Designing a minibinder against a YCII-related protein

The target was a YCII-related domain-containing protein from Tessaracoccus, possibly a single domain of a larger chain. Its site consisted mostly of β-strands and adjoining loops, with hydrophobic, polar and charged side chains on offer.

Target sequence: MPKYLISMYGPTAPDPTRDEGKDVEAHDAYGQQITTEGILRFACAVVDPDATVTLGNTHDHAADAEPKSSLVGVYVIEIDSMDEALAVAQRNPINEQGGYLEVREIEA

Starting binder, 69 residues: SRAIEFEGDDYYLFLIYEDDVIIVLAFFEDKNGKEYALELFFDPDVDKEEIIDEAEEEIDAFLEEKENQ

The predicted pose of the binder on its target:
């Protein structure tokens, strides 16, 4: 069964109209749902903004890279197809919280 | 695009091959169990072994910096 890497990217600016507590509750509920469905294989959340670093080309300029990412976490699901993986990703509340996802098949 | 996973001794990498860039997502913990991630960018012609070596160096440097804060 194929595995899919789902990268979560947060919004580039805070939305002061959103309730952060409710957004966290929605995220936790989603995580519980996919865990209960038995498809979740890996998850890592980035809770410290200083923990994400973007680097440039390591041959020439790795030390000069500026952080350009708002990565907030990733997870891996194992499911029958890309269409099903996209359906699972579309349920992620980050889509309504100003963020976005990227879904990629992991080579077996 | 495609992804390759690589499990190290105490870290996890995803190598994402795009047309113009290789993106590496590196996941690891410090000795207290706090989770961290790095996002690294490489030219598309860098080979996998060099990518893994550079990611390991960046993880080590990052963890040393965090311990000195």

All structures and outcomes described here were computed, and none was measured in an assay.

In the starting model, the binder's first strand paired with the target backbone at E105 and E107, and its fourth strand with target V53 and L55. The strands between them covered target L5, F42, C44 and V74. Each candidate was made from the best design so far and compared with it. Replacements always refer to the binder.

1. The first candidate carried L25→Y, E39→P, E50→M and F62→N. In the third strand, L25 touched target L71; in the fourth, E39 made backbone hydrogen bonds to target V53 and L55. From the helix, E50 hydrogen-bonded to target H59 and F62 covered target A51 and V53. The set was predicted to destabilize the complex and was discarded. Y25 gained a hydrogen bond to target Y9, but M50 and N62 made no lasting contact, and P39 lost the strand pairing. Proline lacks a backbone NH, making it a likely contributor.

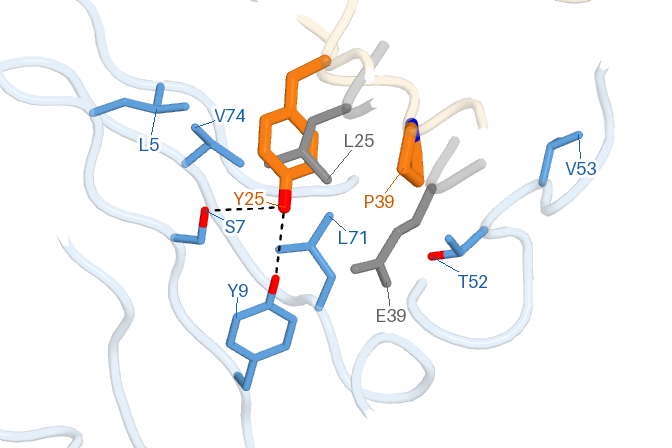
E39→P and L25→Y near target Y9, T52, V53 and L71, with old side chains gray, new ones orange and target residues blue. Dashes in these pictures mark polar contacts in a single prediction; the text goes by what most predictions agree on, which may be fewer bonds.

2. Next came A3→Y and L25→M. A3, in the first strand, paired with target E105 and E107 and touched I106, while L25 lay against target L71. The predicted effect was destabilizing, so the starting design stayed. The binder shifted, losing the pairing at position 3 and the nearby salt bridges, although M25 reached target L5 and S7. Tyrosine may have been too bulky for this strand edge.

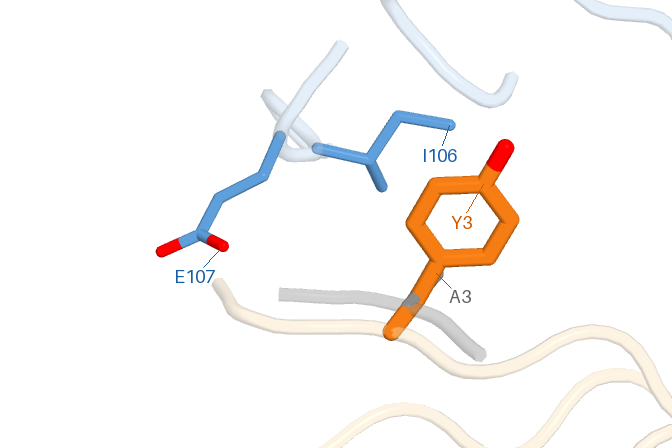
A3→Y beside target I106 and E107, with the old binder laid onto the new pose.

3. This candidate combined Y36→W in the fourth strand with F62→L in the helix. Both old rings touched target A51, and F62 also met target V53. The pair was predicted to stabilize the complex and became the best design so far. W36 stayed on A51 and L62 on V53, while binder L38 gained target L55 and binder E39 a hydrogen bond to target T54. The hydrophobic side chains may have fitted together better over this strand.

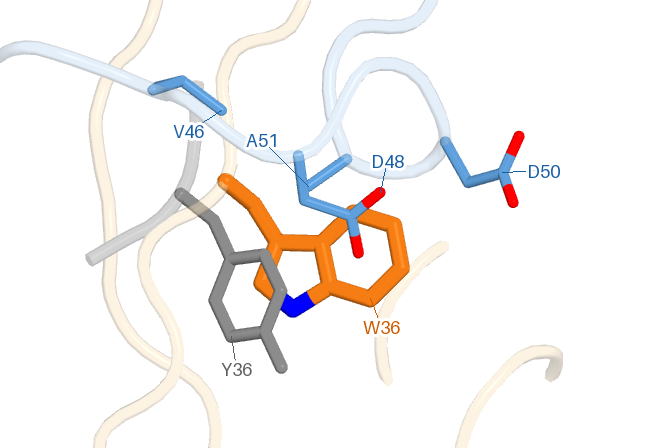
Y36→W near target V46, D48, D50 and A51.

4. A3→S and E5→Y altered the first strand, where both old residues touched target I106 and E5 formed a salt bridge with target K3. A large destabilization was predicted, and neither was kept. S3 preserved the pairing and added a hydrogen bond to the backbone of target E105, but Y5 found no steady partner. Both left I106, suggesting that the added polar contact could not make up for lost nonpolar cover.

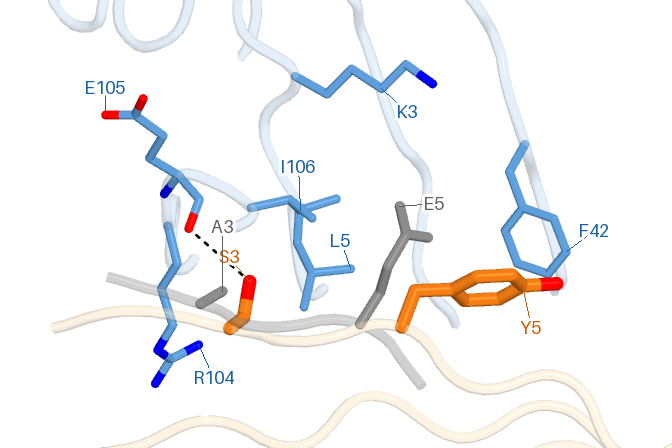
A3→S and E5→Y near target K3, E105 and I106.

5. E5→R was paired with L40→F. E5 contacted target K3 and I106, and L40, in the fourth strand, rested on target L55. Together they were predicted to destabilize the complex greatly and were dropped. R5 met target F42 instead, having brought a positive charge to a position near a lysine. F40 still touched L55, but binder L38 lost that contact and binder L62 lost target V53, so the ring may have crowded its neighbors.

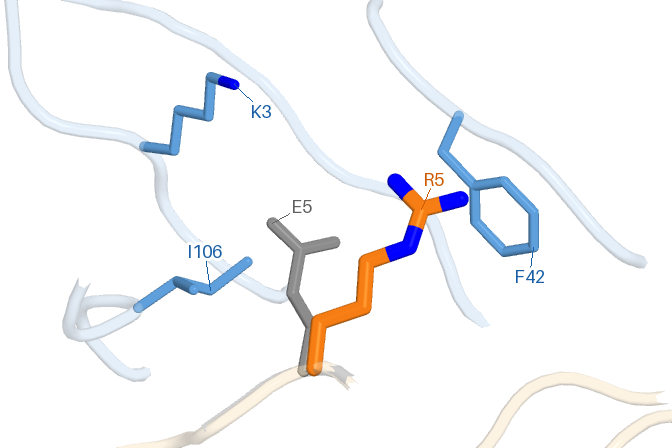
E5→R near target K3, F42 and I106.

6. The replacements here were A3→G and A37→K. Each alanine paired with the target backbone, A3 also touching target I106 and A37 target T52. This candidate was predicted to destabilize the complex severely and was set aside. The pairing survived, and K37 even reached target V46 and L71, but G3 no longer touched I106. Glycine's flexibility and a lysine charge among hydrophobic groups were both plausible costs.

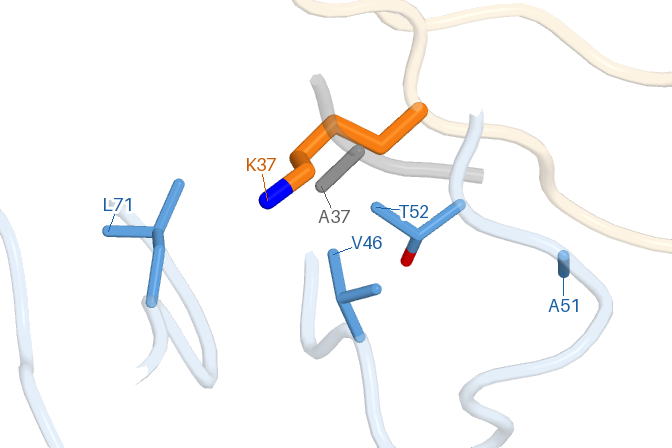
A37→K among target V46, A51, T52 and L71.

7. F27→Q and F41→Y changed two aromatic residues. F27, in the third strand, covered target C44 and V74; F41, in the fourth, touched target T54 and G56 and bonded to the backbone of T58. The complex was predicted to be far less stable, and the candidate was rejected. Y41 moved its contacts to target L55 and H61. Q27 touched target F42 and C44 but left V74, and binder L25 lost target L71. A polar amide probably suited this hydrophobic patch poorly.

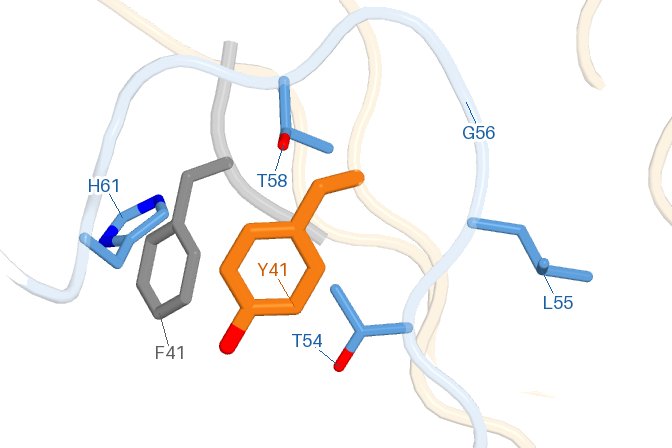
F41→Y near target T54, L55, G56, T58 and H61.

8. Candidate 8 introduced E5→I and L38→N. E5 contacted target K3 and I106, while L38, in the fourth strand, lay across target V53 and L55. Strong destabilization was predicted, and the best design so far stood. I5 retained I106 without the salt bridge. N38 only grazed the target, and neighboring binder A37 lost its backbone hydrogen bonds, suggesting that the leucine had helped hold the strands together.

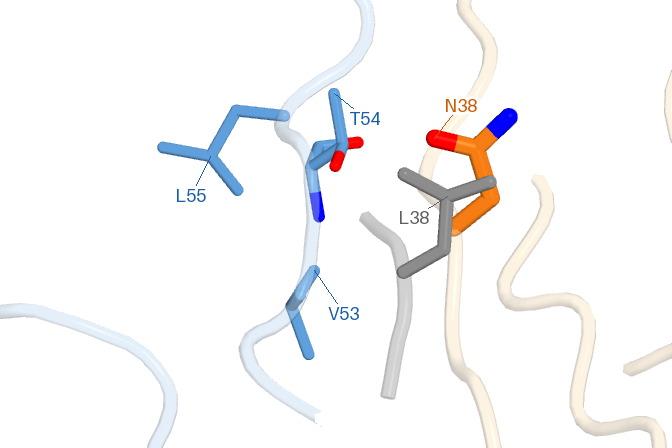
L38→N opposite target V53, T54 and L55.

9. D43→N in a loop accompanied E50→Q in the helix. Neither old residue had a steady target contact in the best design so far. Predicted stability was essentially unchanged, and the pair was not adopted. N43 hydrogen-bonded to target N57 and D60, and Q50 to target H59. Such peripheral bonds may have gained little over bonds to water.

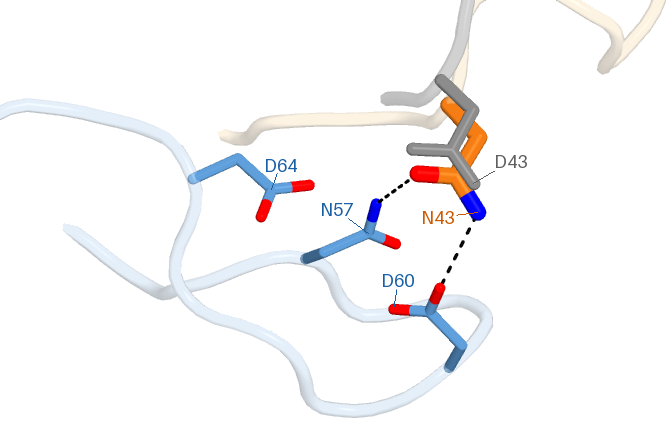
D43→N near target N57, D60 and D64.

10. I23→T, W36→Y, E58→F and L62→F were tried together. I23, in the third strand, had no regular partner; W36 touched target A51, and the helix residues E58 and L62 touched target L55 and V53, respectively. The combination was predicted to destabilize the complex sharply and was abandoned. F58 covered V53 and L55, but T23, Y36 and F62 made no steady contact, and binder L38 lost L55. The new ring at 58 may have displaced its neighbors, though the candidate also undid the earlier favorable pair.

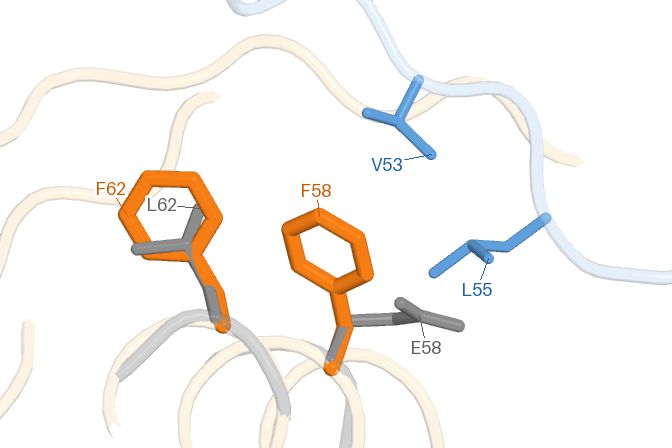
E58→F and L62→F near target V53 and L55, with the old binder laid onto the new pose.

11. K34→V and F41→N lay at opposite ends of the fourth strand. K34 formed a salt bridge with target D48, and F41 contacted target T54, G56 and T58. The prediction was a less stable complex, so both were discarded. Each new side chain merely brushed the target, and binder E39 lost its hydrogen bond to T54. Losing either the charge pair or the ring could have been responsible.

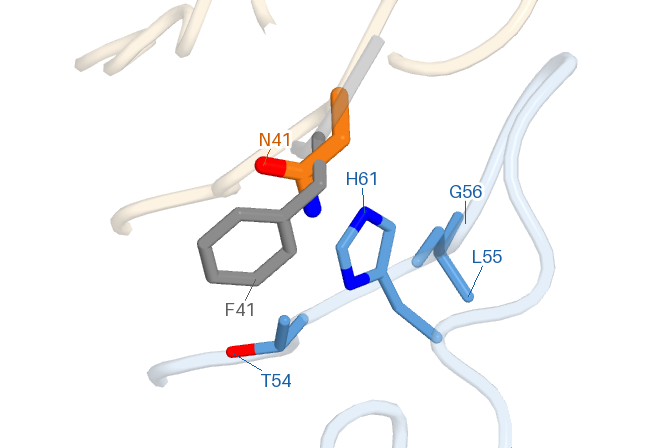
F41→N near target T54, L55, G56 and H61.

12. E5→A and Y12→V shortened two side chains. E5 contacted target K3 and I106, and Y12, in the second strand, touched target F42. They were predicted neither to stabilize nor to destabilize the complex appreciably, and were not retained. V12 still reached F42, while A5 hardly met I106. The K3 salt bridge thus appeared dispensable, so its loss alone was unlikely to explain candidates 4, 5 and 8.

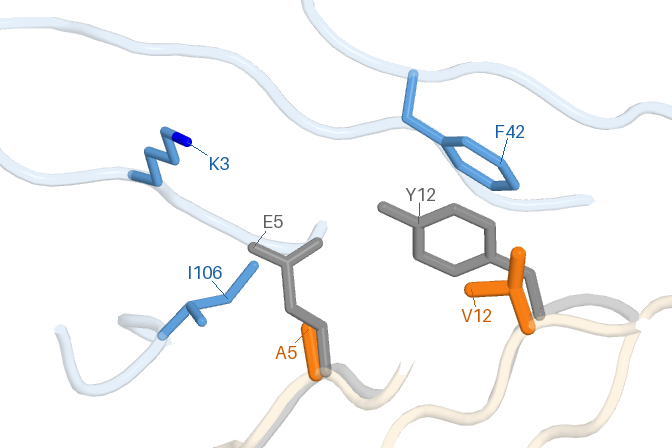
E5→A and Y12→V near target K3, F42 and I106.

13. L25→F was combined with L38→A. L25 touched target L71, and L38 spanned target V53 and L55. These replacements were predicted to destabilize the complex and went no further. F25 added target L5, S7 and V74, whereas A38 scarcely reached V53. As in candidate 8, shrinking position 38 seemed costly, and broader contact elsewhere did not rescue the design.

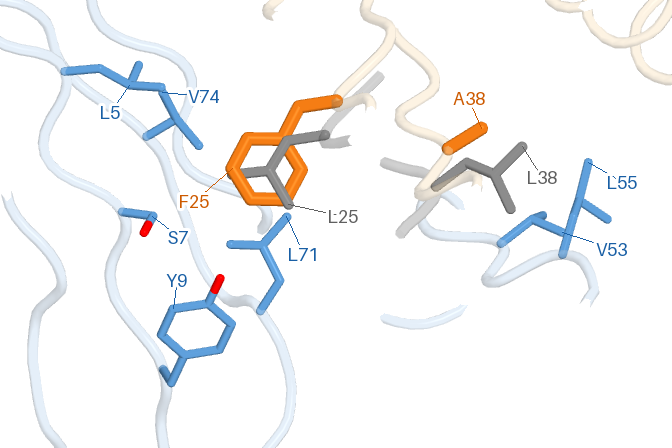
L25→F and L38→A near target L5, S7, V53, L55, L71 and V74.

14. This candidate carried L38→F, E39→K, L40→F and E58→D. L38, L40 and E58 all touched target L55, L38 also met target V53, and E39 paired with both while hydrogen-bonding to target T54. A much less stable complex was predicted, and the set was rejected. F40 kept L55, but F38 held only V53, K39 lost its bonds to T54 and L55, and D58 bonded to target N57 instead. The larger rings may have disrupted the close fit along this strand.

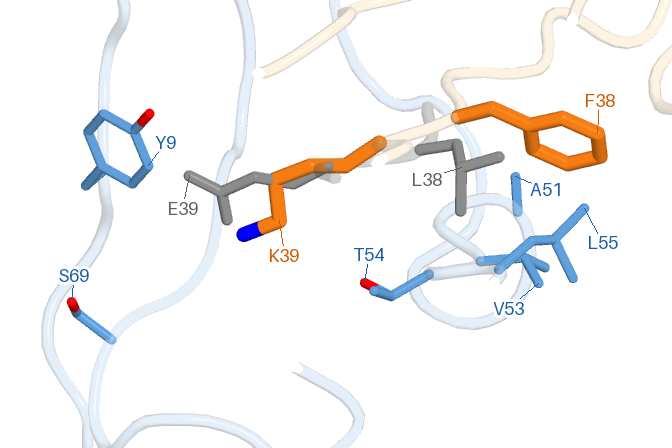
E39→K and L38→F near target V53, T54 and L55.

15. L25→M returned, now with E35→N. L25 touched target L71, while E35, in the fourth strand, made only glancing contact with target C44, A45, V46 and A51. The pair was predicted to stabilize the complex and was carried forward. M25 touched the target only lightly, but N35 settled against C44 and hydrogen-bonded to the backbone of A45. Binder F27 also gained V46, and binder W36 gained target V53. A short, neutral amide probably suited this uncharged spot better than glutamate, although its effect was not isolated.

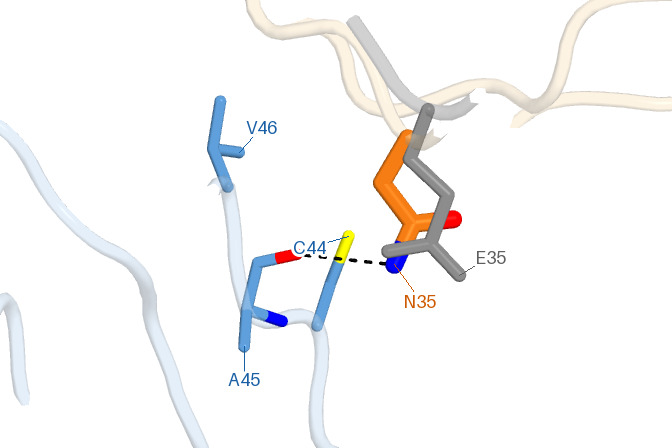
E35→N beside target C44, A45 and V46.

16. A3→V, Y12→T, E39→D and E58→D came next. A3 paired with target E105 and E107 and touched I106; Y12 met target F42; E39 bonded to target V53, T54 and L55; and E58 touched L55. Stabilization was predicted, making this the best design so far. V3 contacted target R104 and I106, keeping the backbone bond to E107. The other new residues kept their partners, though the hydrogen bond to T54 disappeared, as did binder E18's salt bridge to R104. Valine favors β-strands and may have filled its site better, but the credit belonged to the group.

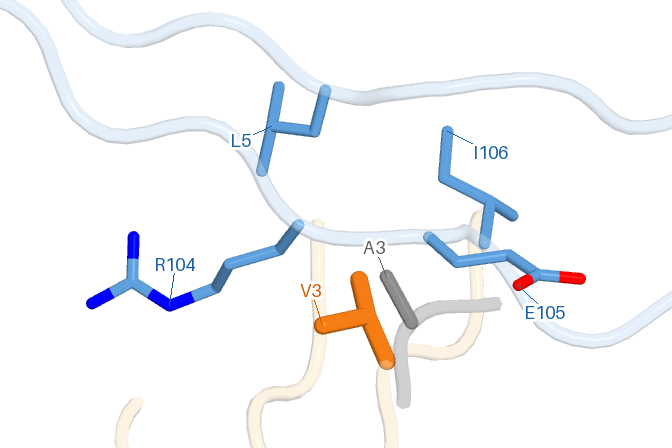
A3→V near target L5, R104, E105 and I106.

17. E5→M was tried with F41→Y. E5 formed a salt bridge with target K3, and F41 rested on target T54. Predicted stability hardly changed, and neither was adopted. M5 contacted target F42, V76 and I106, but binder F14 lost I106, perhaps an even exchange. Y41 stayed on T54. This apparent tolerance of tyrosine pointed to F27→Q as the likelier cause of the loss in candidate 7.

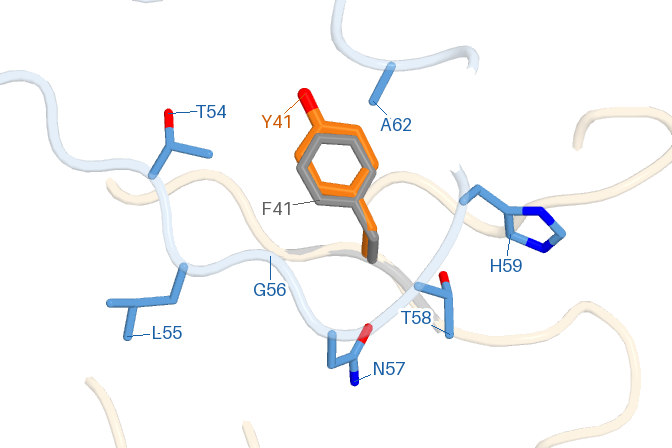
F41→Y near target T54, L55, G56 and H59.

Candidate 16 was the best overall, with a confidently modelled interface and a complex predicted to be far more stable than the starting one. It carried A3→V, Y12→T, L25→M, E35→N, Y36→W, E39→D, E58→D and F62→L.

Final binder: SRVIEFEGDDYTLFLIYEDDVIIVMAFFEDKNGKNWALDLFFDPDVDKEEIIDEAEEDIDALLEEKENQ

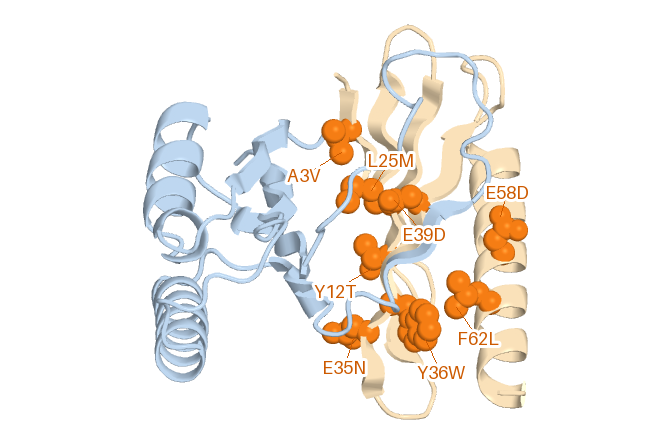
The final complex, with the target pale blue, the binder pale orange and side chains that differ from the start as orange spheres.

For this target, the predictions favored backbone pairing at both edges of the site: binder position 3 with target E107, and binder positions 37 and 39 with target A51, V53 and L55. Hydrophobic side chains supported that pairing, with valine at binder position 3 against target I106, and tryptophan at 36 and leucines at 38, 40 and 62 along target A51, V53 and L55. Between the edges, binder F14 covered target L5, F42 and V76, and binder F27 covered target C44, V46 and V74. The favored design also had a neutral hydrogen-bonding residue at 35 facing the backbone of target A45, a lysine at 34 beside target D48 and an aromatic ring at 41 on target T54.

Since replacements were always tested in groups, the cautions remain inferences. The predictions disfavored candidates with glycine, serine or tyrosine at binder position 3, a polar residue at 27, lysine at 37, proline or lysine at 39, phenylalanine at 40, or a departure from leucine at 38. Binder position 12 accepted smaller side chains, and neither the salt bridge to target K3 nor extra hydrogen bonds to the target's loop around N57 and H59 appeared decisive.